The starting design is an antibody Fv directed at the OCT domain of the Bacillus subtilis GTPase Obg.

Target sequence: TMENEEVPFNITRDPDGVFVLSGDSLERLFKMTDFSRDESVKRFARQMRGMGVDEALRERGAKDGDIIRLLEFEFEFID

Starting design: VH: QVQLVQSGAEVKKPGASVKVSCKASGYTFTSHYIHWVRQAPGQGLEWMGYIFTYDGTTKYNEKFKGKATMTSDTSASTAYMELSSLRSDDTAVYYCARANFFDLALSYWGQGTTVTVSS VL: DIVMTQSPSTLSASVGDRVTITCKASQSVDDDLAWYQQKPGKAPKLLISDATKLRSGVPSRFSGSGSGTEFTLTISSLQPDDFATYFCQQDDDLPYTFGQGTKLEIK

Modelled complex:
Amino acid sequence: TMENEEVPFNITRDPDGVFVLSGDSLERLFKMTDFSRDESVKRFARQMRGMGVDEALRERGAKDGDIIRLLEFEFEFID
Amino acid sequence: QVQLVQSGAEVKKPGASVKVSCKASGYTFTSHYIHWVRQAPGQGLEWMGYIFTYDGTTKYNEKFKGKATMTSDTSASTAYMELSSLRSDDTAVYYCARANFFDLALSYWGQGTTVTVSS
Amino acid sequence: DIVMTQSPSTLSASVGDRVTITCKASQSVDDDLAWYQQKPGKAPKLLISDATKLRSGVPSRFSGSGSGTEFTLTISSLQPDDFATYFCQQDDDLPYTFGQGTKLEIK
Repeated sequence: TMENEEVPFNITRDPDGVFVLSGDSLERLFKMTDFSRDESVKRFARQMRGMGVDEALRERGAKDGDIIRLLEFEFEFID
Repeated sequence: QVQLVQSGAEVKKPGASVKVSCKASGYTFTSHYIHWVRQAPGQGLEWMGYIFTYDGTTKYNEKFKGKATMTSDTSASTAYMELSSLRSDDTAVYYCARANFFDLALSYWGQGTTVTVSS
Repeated sequence: DIVMTQSPSTLSASVGDRVTITCKASQSVDDDLAWYQQKPGKAPKLLISDATKLRSGVPSRFSGSGSGTEFTLTISSLQPDDFATYFCQQDDDLPYTFGQGTKLEIK
């Protein structure tokens, strides 16, 4: 099905321990977001949570304050 | 660790300008907004605006449009706020702060810069 | 602008007391409400985000509740370190606004 063909996101770790987010759906959503507007960032964050990103990070051992990278942006995980 | 260090206290006369700096460390400067918040003596907190340091886009509280100008220097990981045409009621502590990405709450604050405007 | 009104403005209490501070918004801010603690000469410290989420490193005696237009910060058993001024802030709609503050003093 379409769901099996499209990977919404993937999580890897870099040597510094950063959780690296990737995946066609998540990256497309990121690229379409106007990060100059905080309401768009808030909407993007809600969509990312709705995709299950924060739960997946928690399952991979992410703790409050751990660094997450998505493309050129880095931010802290909030547990 | 995320740290915001602000420039030192300023004493100015009415009509002058002041530029407060906020040097960031411990995170990717261009991934986040820097907010500015003021606190007049014995008063509460007042949101002034933010700058998105990736591209320099700003949003101002309408109350401070024309008074405050927010800029940044990505090569120095430093945000600035300039206050022009200072008046005595501009006397306050000015804070820079960085929001969390997910909930926009202000988790990281500079130590504050006291600006005193007196004749 | 969304007006955030805190009550009381000043609260006197003793160590061990249960303390409740209320914040009312002039229109719904959903759960986009944060609580900050500020001690004299220091920057504010974030305690609670999204109305109820206790931040890492904040003692569990602090809790937040509410949604929409009414919000409460509760300290279940007041400690000496908790005497400070507390602010609520909405981040639902620009401009972001703070309550006027509640000063919690030793009785």

Binder residues are marked heavy or light, and all others belong to the target. Numbering is sequential along each chain, not by an antibody scheme.

In CDR-H3, heavy Phe101 and heavy Phe102 rest on a hydrophobic patch that includes target Phe35, Phe44, Met48 and Phe75. CDR-H1 follows the strand around Glu74, CDR-H2 reaches Ser36 and Phe73, and light-chain aspartates pair with Lys42 and Arg46. Nothing here is measured: all structures and outcomes are computed predictions.

Each candidate is built from and compared with the reference, the best design so far.

## Candidate 1

Heavy Phe101 touches Phe35, Val41, Phe44 and Phe75. Could heavy F101L boost affinity?

Yes, the predicted gain is large, and this becomes the reference. The leucine contacts Phe35, Phe73 and Phe75, while heavy Asn100 gains a hydrogen bond to the Glu76 backbone. The loop may now settle better against the strand.

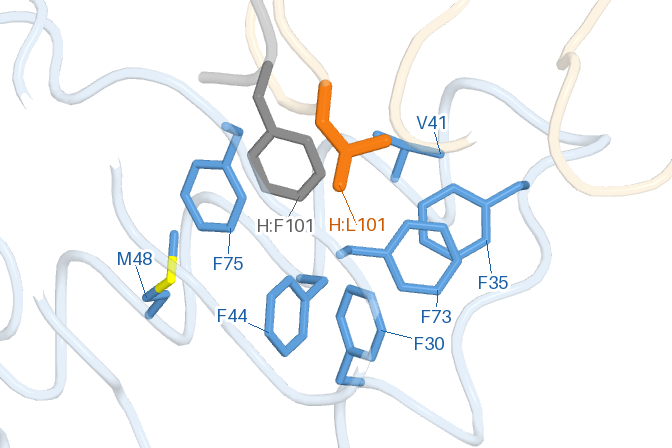
Heavy F101L (old side chain gray, new orange) is shown with target residues in blue, including Phe35, Phe73 and Phe75. Only one of the repeated predictions is pictured each time, with dashes for its possible hydrogen bonds; the text goes by what most predictions agree on, which may be fewer bonds.

## Candidate 2

Heavy Tyr33 in CDR-H1 hydrogen-bonds to the Phe35 backbone, while heavy Ser107 in CDR-H3 has no consistent contact. Does heavy Y33K/S107L give the target a stronger partner?

Yes, a stronger one is predicted, and both substitutions join the reference. The lysine keeps the backbone bond, touches Ser36 and forms a salt bridge with Asp38; the leucine only grazes Ile78. Charge pairing is a plausible cause, though neither substitution is tested alone.

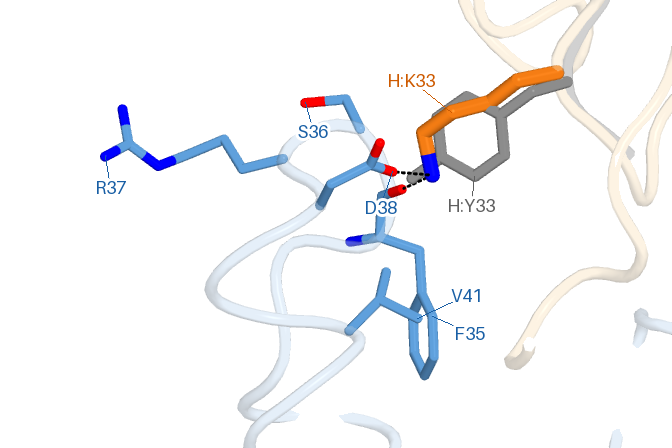
Heavy Y33K is shown with target Phe35, Ser36 and Asp38.

## Candidate 3

Heavy Tyr54 in CDR-H2 hydrogen-bonds to Glu72 and lies against Phe73; heavy Arg98 in CDR-H3 forms a salt bridge with Glu76. Is heavy Y54M/R98K deleterious?

Yes, predicted binding weakens. The methionine retains only Phe73, and the lysine, although positive, loses Glu76. Either missing polar link could be responsible.

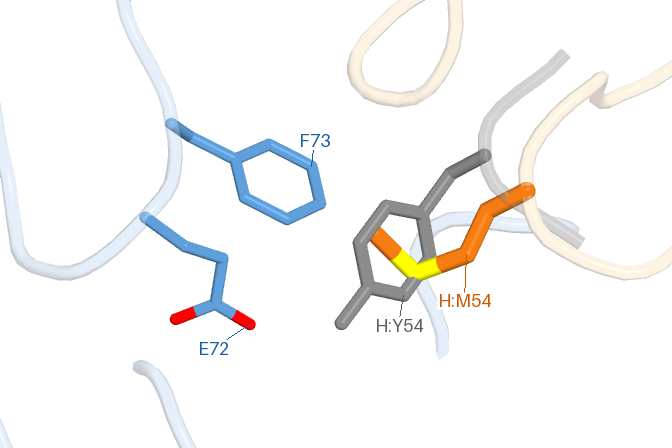
Heavy Y54M is shown with target Glu72 and Phe73.

## Candidate 4

Heavy Arg98 pairs with Glu76, and light Asp92 in CDR-L3 with Lys42. Could heavy R98H/light D92W improve binding?

No, binding is expected to fall. The histidine hydrogen-bonds to Glu76 and the tryptophan brushes Lys42, probably poor replacements for the salt bridges.

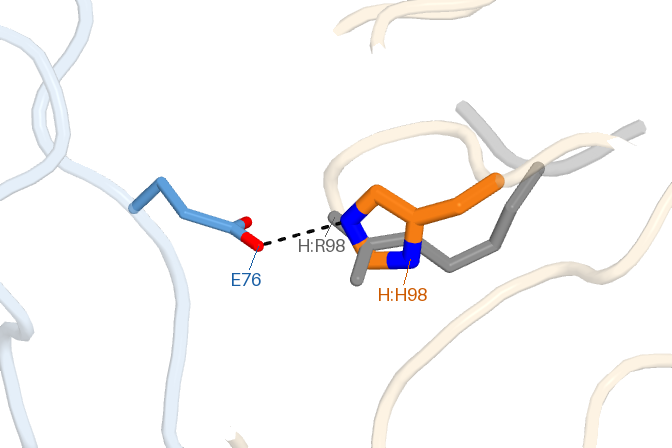
Heavy R98H is shown with target Glu76.

## Candidate 5

Heavy Phe102 nestles among Phe35, Val41, Phe44, Ala45, Met48 and Phe75. Does heavy F102D make a stronger partner?

No, the modelled partner is weaker. The aspartate leaves the patch, touching Ile78 and making a backbone hydrogen bond with Arg49. A carboxylate is costly to bury, which probably explains the retreat.

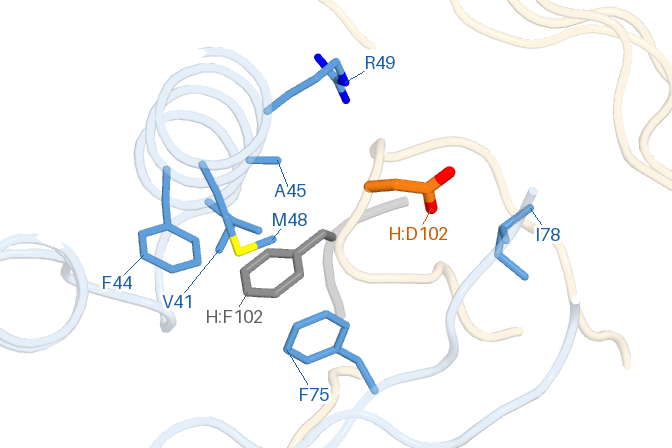
Heavy F102D is shown with target Phe44, Met48, Arg49 and Ile78.

## Candidate 6

Light Asp30 in CDR-L1 has no lasting contact with the target. Is light D30S deleterious?

No, it is predicted to be neutral, and the reference stands. The serine makes no regular contact either, suggesting that this position lies outside the working interface.

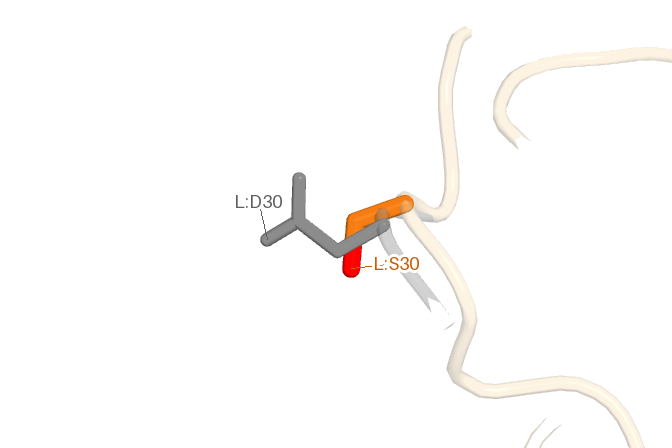
Light D30S is shown with no target residue near enough to draw.

## Candidate 7

Heavy Thr28 in CDR-H1 hydrogen-bonds to Glu74, and heavy Leu101 now contacts Phe73 and Phe75. Could heavy T28K/L101Y boost affinity?

No, computed binding stays about level, and neither is kept. The lysine bonds to the Glu72 backbone, while the tyrosine touches the same residues as the original phenylalanine. A ring thus seems tolerable here, although the substitutions may offset each other.

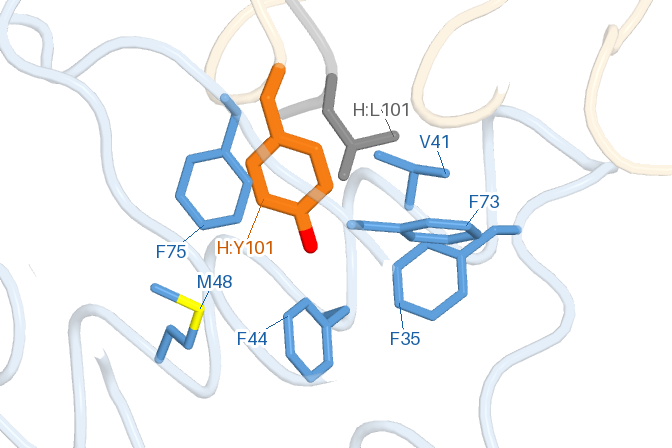
Heavy L101Y is shown with target Phe35, Val41, Phe44 and Phe75.

## Candidate 8

In CDR-H1, heavy Thr30 grazes Phe73, while heavy Ser31 touches that ring and hydrogen-bonds to the Glu74 backbone. Would heavy T30F/S31I give the target a stronger partner?

No, a far weaker one is predicted. Both new side chains contact Phe73, and the isoleucine reaches Phe35, but the bonds from heavy positions 28 and 31 to Glu74 disappear. The added bulk may disturb the loop's alignment with the strand.

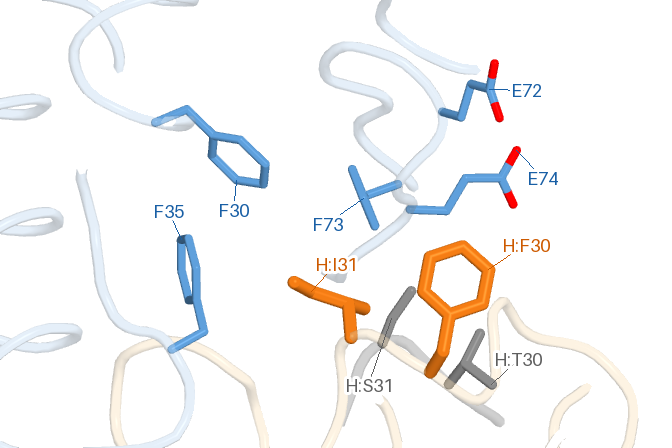
Heavy T30F/S31I is shown with target Phe35, Phe73 and Glu74.

## Candidate 9

Heavy Phe52 in CDR-H2 covers Phe35, Ser36 and Phe73; light Lys53 in CDR-L2 hydrogen-bonds to the Ile78 backbone. Is heavy F52T/light K53T deleterious?

Yes, severely so in the prediction. Heavy Thr52 retains only Ser36, and light Thr53 scarcely reaches Ile78 and Asp79. Lost aromatic packing and the lost backbone bond may both contribute.

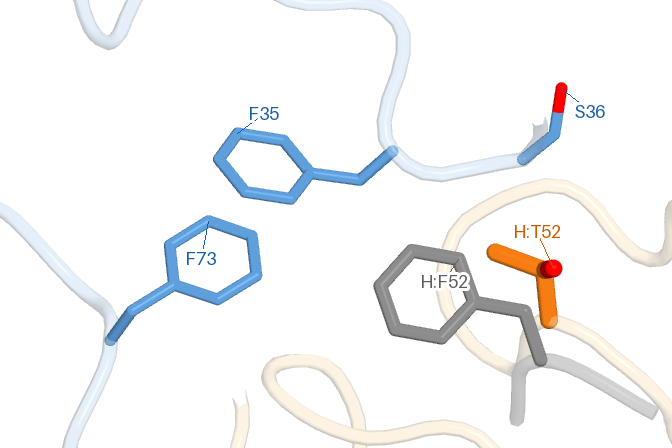
Heavy F52T is shown with target Phe35, Ser36 and Phe73.

## Candidate 10

Heavy Lys33 engages Asp38 and the Phe35 backbone, while heavy Phe102 spans the hydrophobic patch. Could heavy K33R/F102L strengthen binding?

No, predicted binding is about the same, so the reference stays. The arginine preserves both polar links, and the leucine holds Phe35, Phe44, Met48 and Phe75. Each apparently supplies much the same chemistry as its predecessor.

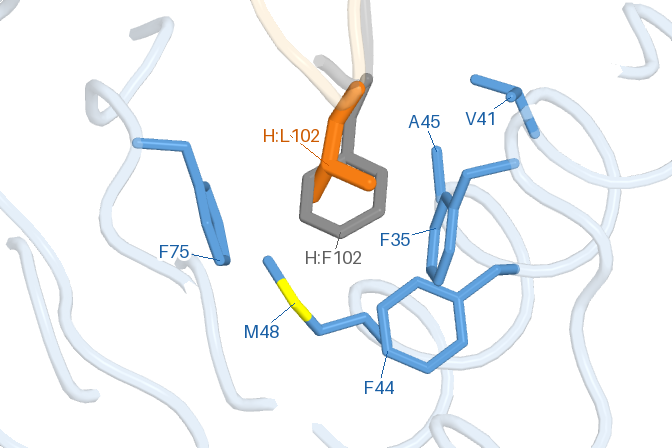
Heavy F102L is shown with target Phe35, Phe44, Met48 and Phe75.

## Candidate 11

In CDR-H3, heavy Leu101 rests on Phe73 and Phe75, and heavy Asp103 skims Ile78. Does heavy L101I/D103S make a stronger partner?

No, the modelled partner is roughly equivalent and is not adopted. The isoleucine contacts Phe35 and Phe75, probably preserving the hydrophobic fit, while the serine finds no stable contact.

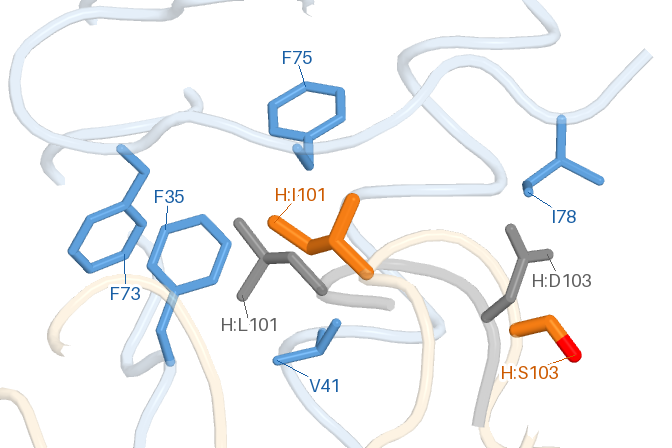
Heavy L101I/D103S is shown with target Phe35, Phe73, Phe75 and Ile78.

## Candidate 12

Heavy Tyr54 meets Glu72 and Phe73, and heavy Asp103 lightly touches Ile78. Is heavy Y54H/D103L harmful to binding?

No, the computed effect is neutral, and the reference stands. The histidine keeps Phe73 but loses Glu72, while the leucine settles against Ile78. Either the Glu72 hydrogen bond is dispensable or new contacts compensate.

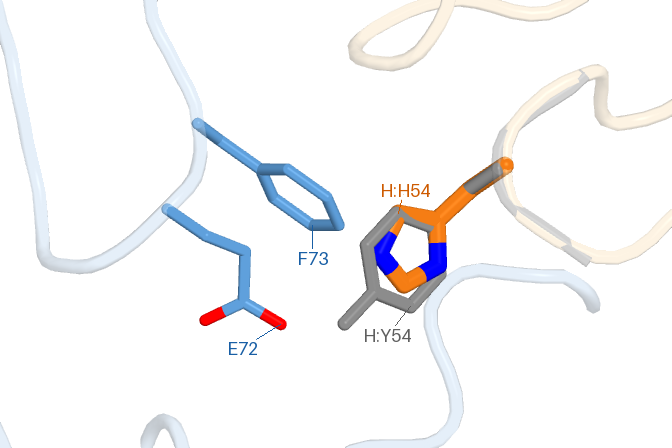
Heavy Y54H is shown with target Glu72 and Phe73.

## Candidate 13

Heavy Arg98 pairs with Glu76, and light Lys53 bonds to the Ile78 backbone. Could heavy R98H/light K53F boost affinity?

No, affinity is predicted to drop. The histidine hardly reaches Glu76, and the phenylalanine merely brushes Ile78 and Asp79. Each replacement of heavy Arg98 so far accompanies a decline, suggesting that its salt bridge matters, although none is made alone.

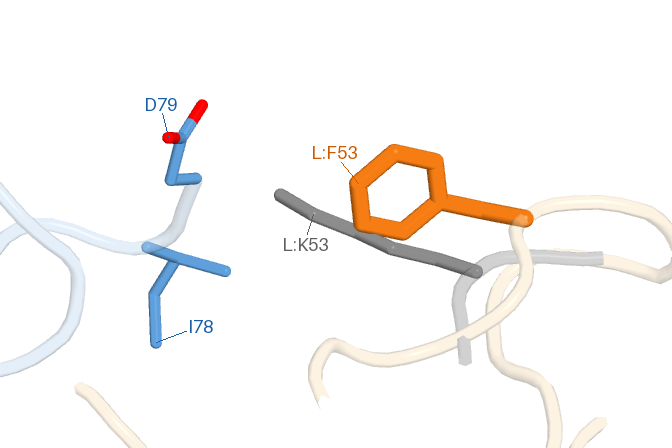
Light K53F is shown with target Ile78 and Asp79.

## Candidate 14

Heavy His32 in CDR-H1 hydrogen-bonds to the Glu74 backbone and leans on Phe75. Does heavy H32I give the target a stronger partner?

No, a much weaker one is predicted. The isoleucine holds no consistent contact, and heavy Thr28 also loses its bond to Glu74. An isoleucine side chain cannot hydrogen-bond, so the loop probably loses an anchor on the strand.

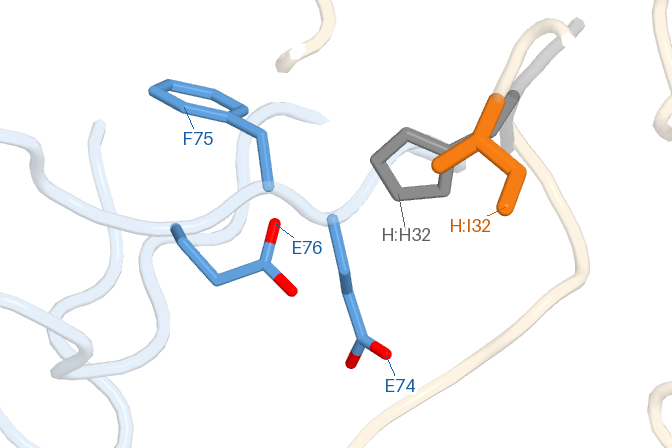
Heavy H32I is shown with target Glu74, Phe75 and Glu76.

## Candidate 15

Heavy Phe102 occupies the hydrophobic patch, and light Arg55 in CDR-L2 forms a salt bridge with Asp64. Is heavy F102L/light R55I deleterious?

No, it is predicted to be advantageous and becomes the reference. The leucine contacts Phe35, Phe44, Met48 and Phe75, the isoleucine has no regular partner, and heavy Tyr108 gains a hydrogen bond to Glu76. The level result for heavy K33R/F102L hints at a role for light R55I, but does not isolate it, and the contacts offer no clear explanation.

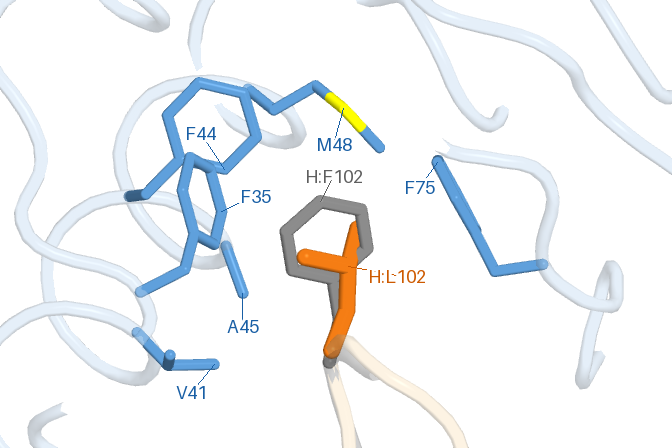
Heavy F102L is shown among target Phe35, Phe44, Met48 and Phe75.

## Candidate 16

Heavy Thr28 hydrogen-bonds to Glu74; light Lys53 bonds to the Ile78 backbone and touches Asp79. Could heavy T28R/light K53W improve binding?

No, binding is expected to weaken. The arginine gains a salt bridge with Glu74 but approaches positively charged Arg69, and the tryptophan retains only Asp79. Repulsion or the lost backbone bond may outweigh the new pairing.

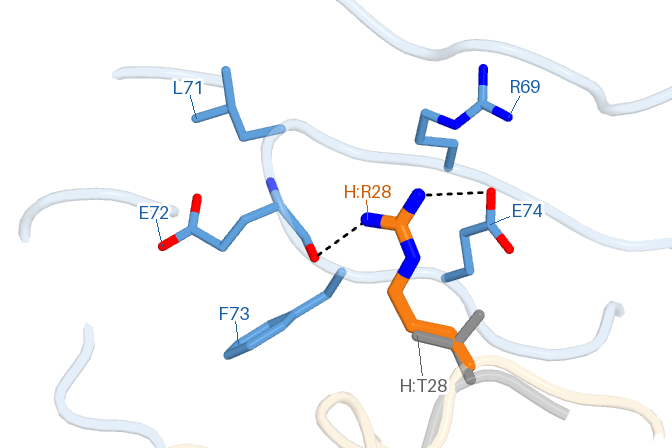
Heavy T28R is shown with target Arg69, Glu72 and Glu74.

## The resulting design

Candidate 15 is the best overall, carrying heavy Y33K/F101L/F102L/S107L and light R55I. It is predicted to bind far better than the starting design, through a confidently modelled interface.

Final sequence: VH: QVQLVQSGAEVKKPGASVKVSCKASGYTFTSHKIHWVRQAPGQGLEWMGYIFTYDGTTKYNEKFKGKATMTSDTSASTAYMELSSLRSDDTAVYYCARANLLDLALLYWGQGTTVTVSS VL: DIVMTQSPSTLSASVGDRVTITCKASQSVDDDLAWYQQKPGKAPKLLISDATKLISGVPSRFSGSGSGTEFTLTISSLQPDDFATYFCQQDDDLPYTFGQGTKLEIK

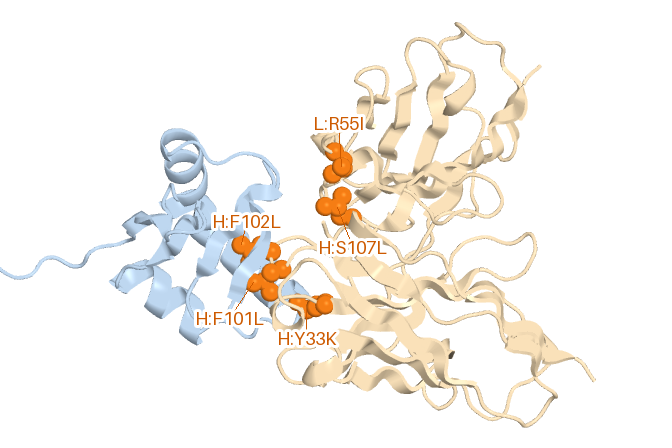
The final complex shows the target in pale blue, the binder in pale orange and the substituted side chains as orange spheres.

## What this target wants

The predictions favor hydrophobic side chains at heavy 101 and 102, facing the patch around target Phe35 and Phe75. Leucine serves at both, with the clearest gain over phenylalanine at heavy 101. Nearby, they appear to favor keeping the ring of heavy Phe52.

Around that core, they favor well-placed polar groups: heavy Ser31 and especially heavy His32 on the Glu74 backbone, lysine or arginine at heavy 33 for Asp38, heavy Arg98 for Glu76, light Asp92 for Lys42, and light Lys53 on the Ile78 backbone. Except for heavy His32, these polar preferences are inferred from paired substitutions.

The predictions argue against aspartate at heavy 102, bulky hydrophobic residues at heavy 30 and 31 together, and trading hydrogen bonds to the target's backbone for nonpolar bulk.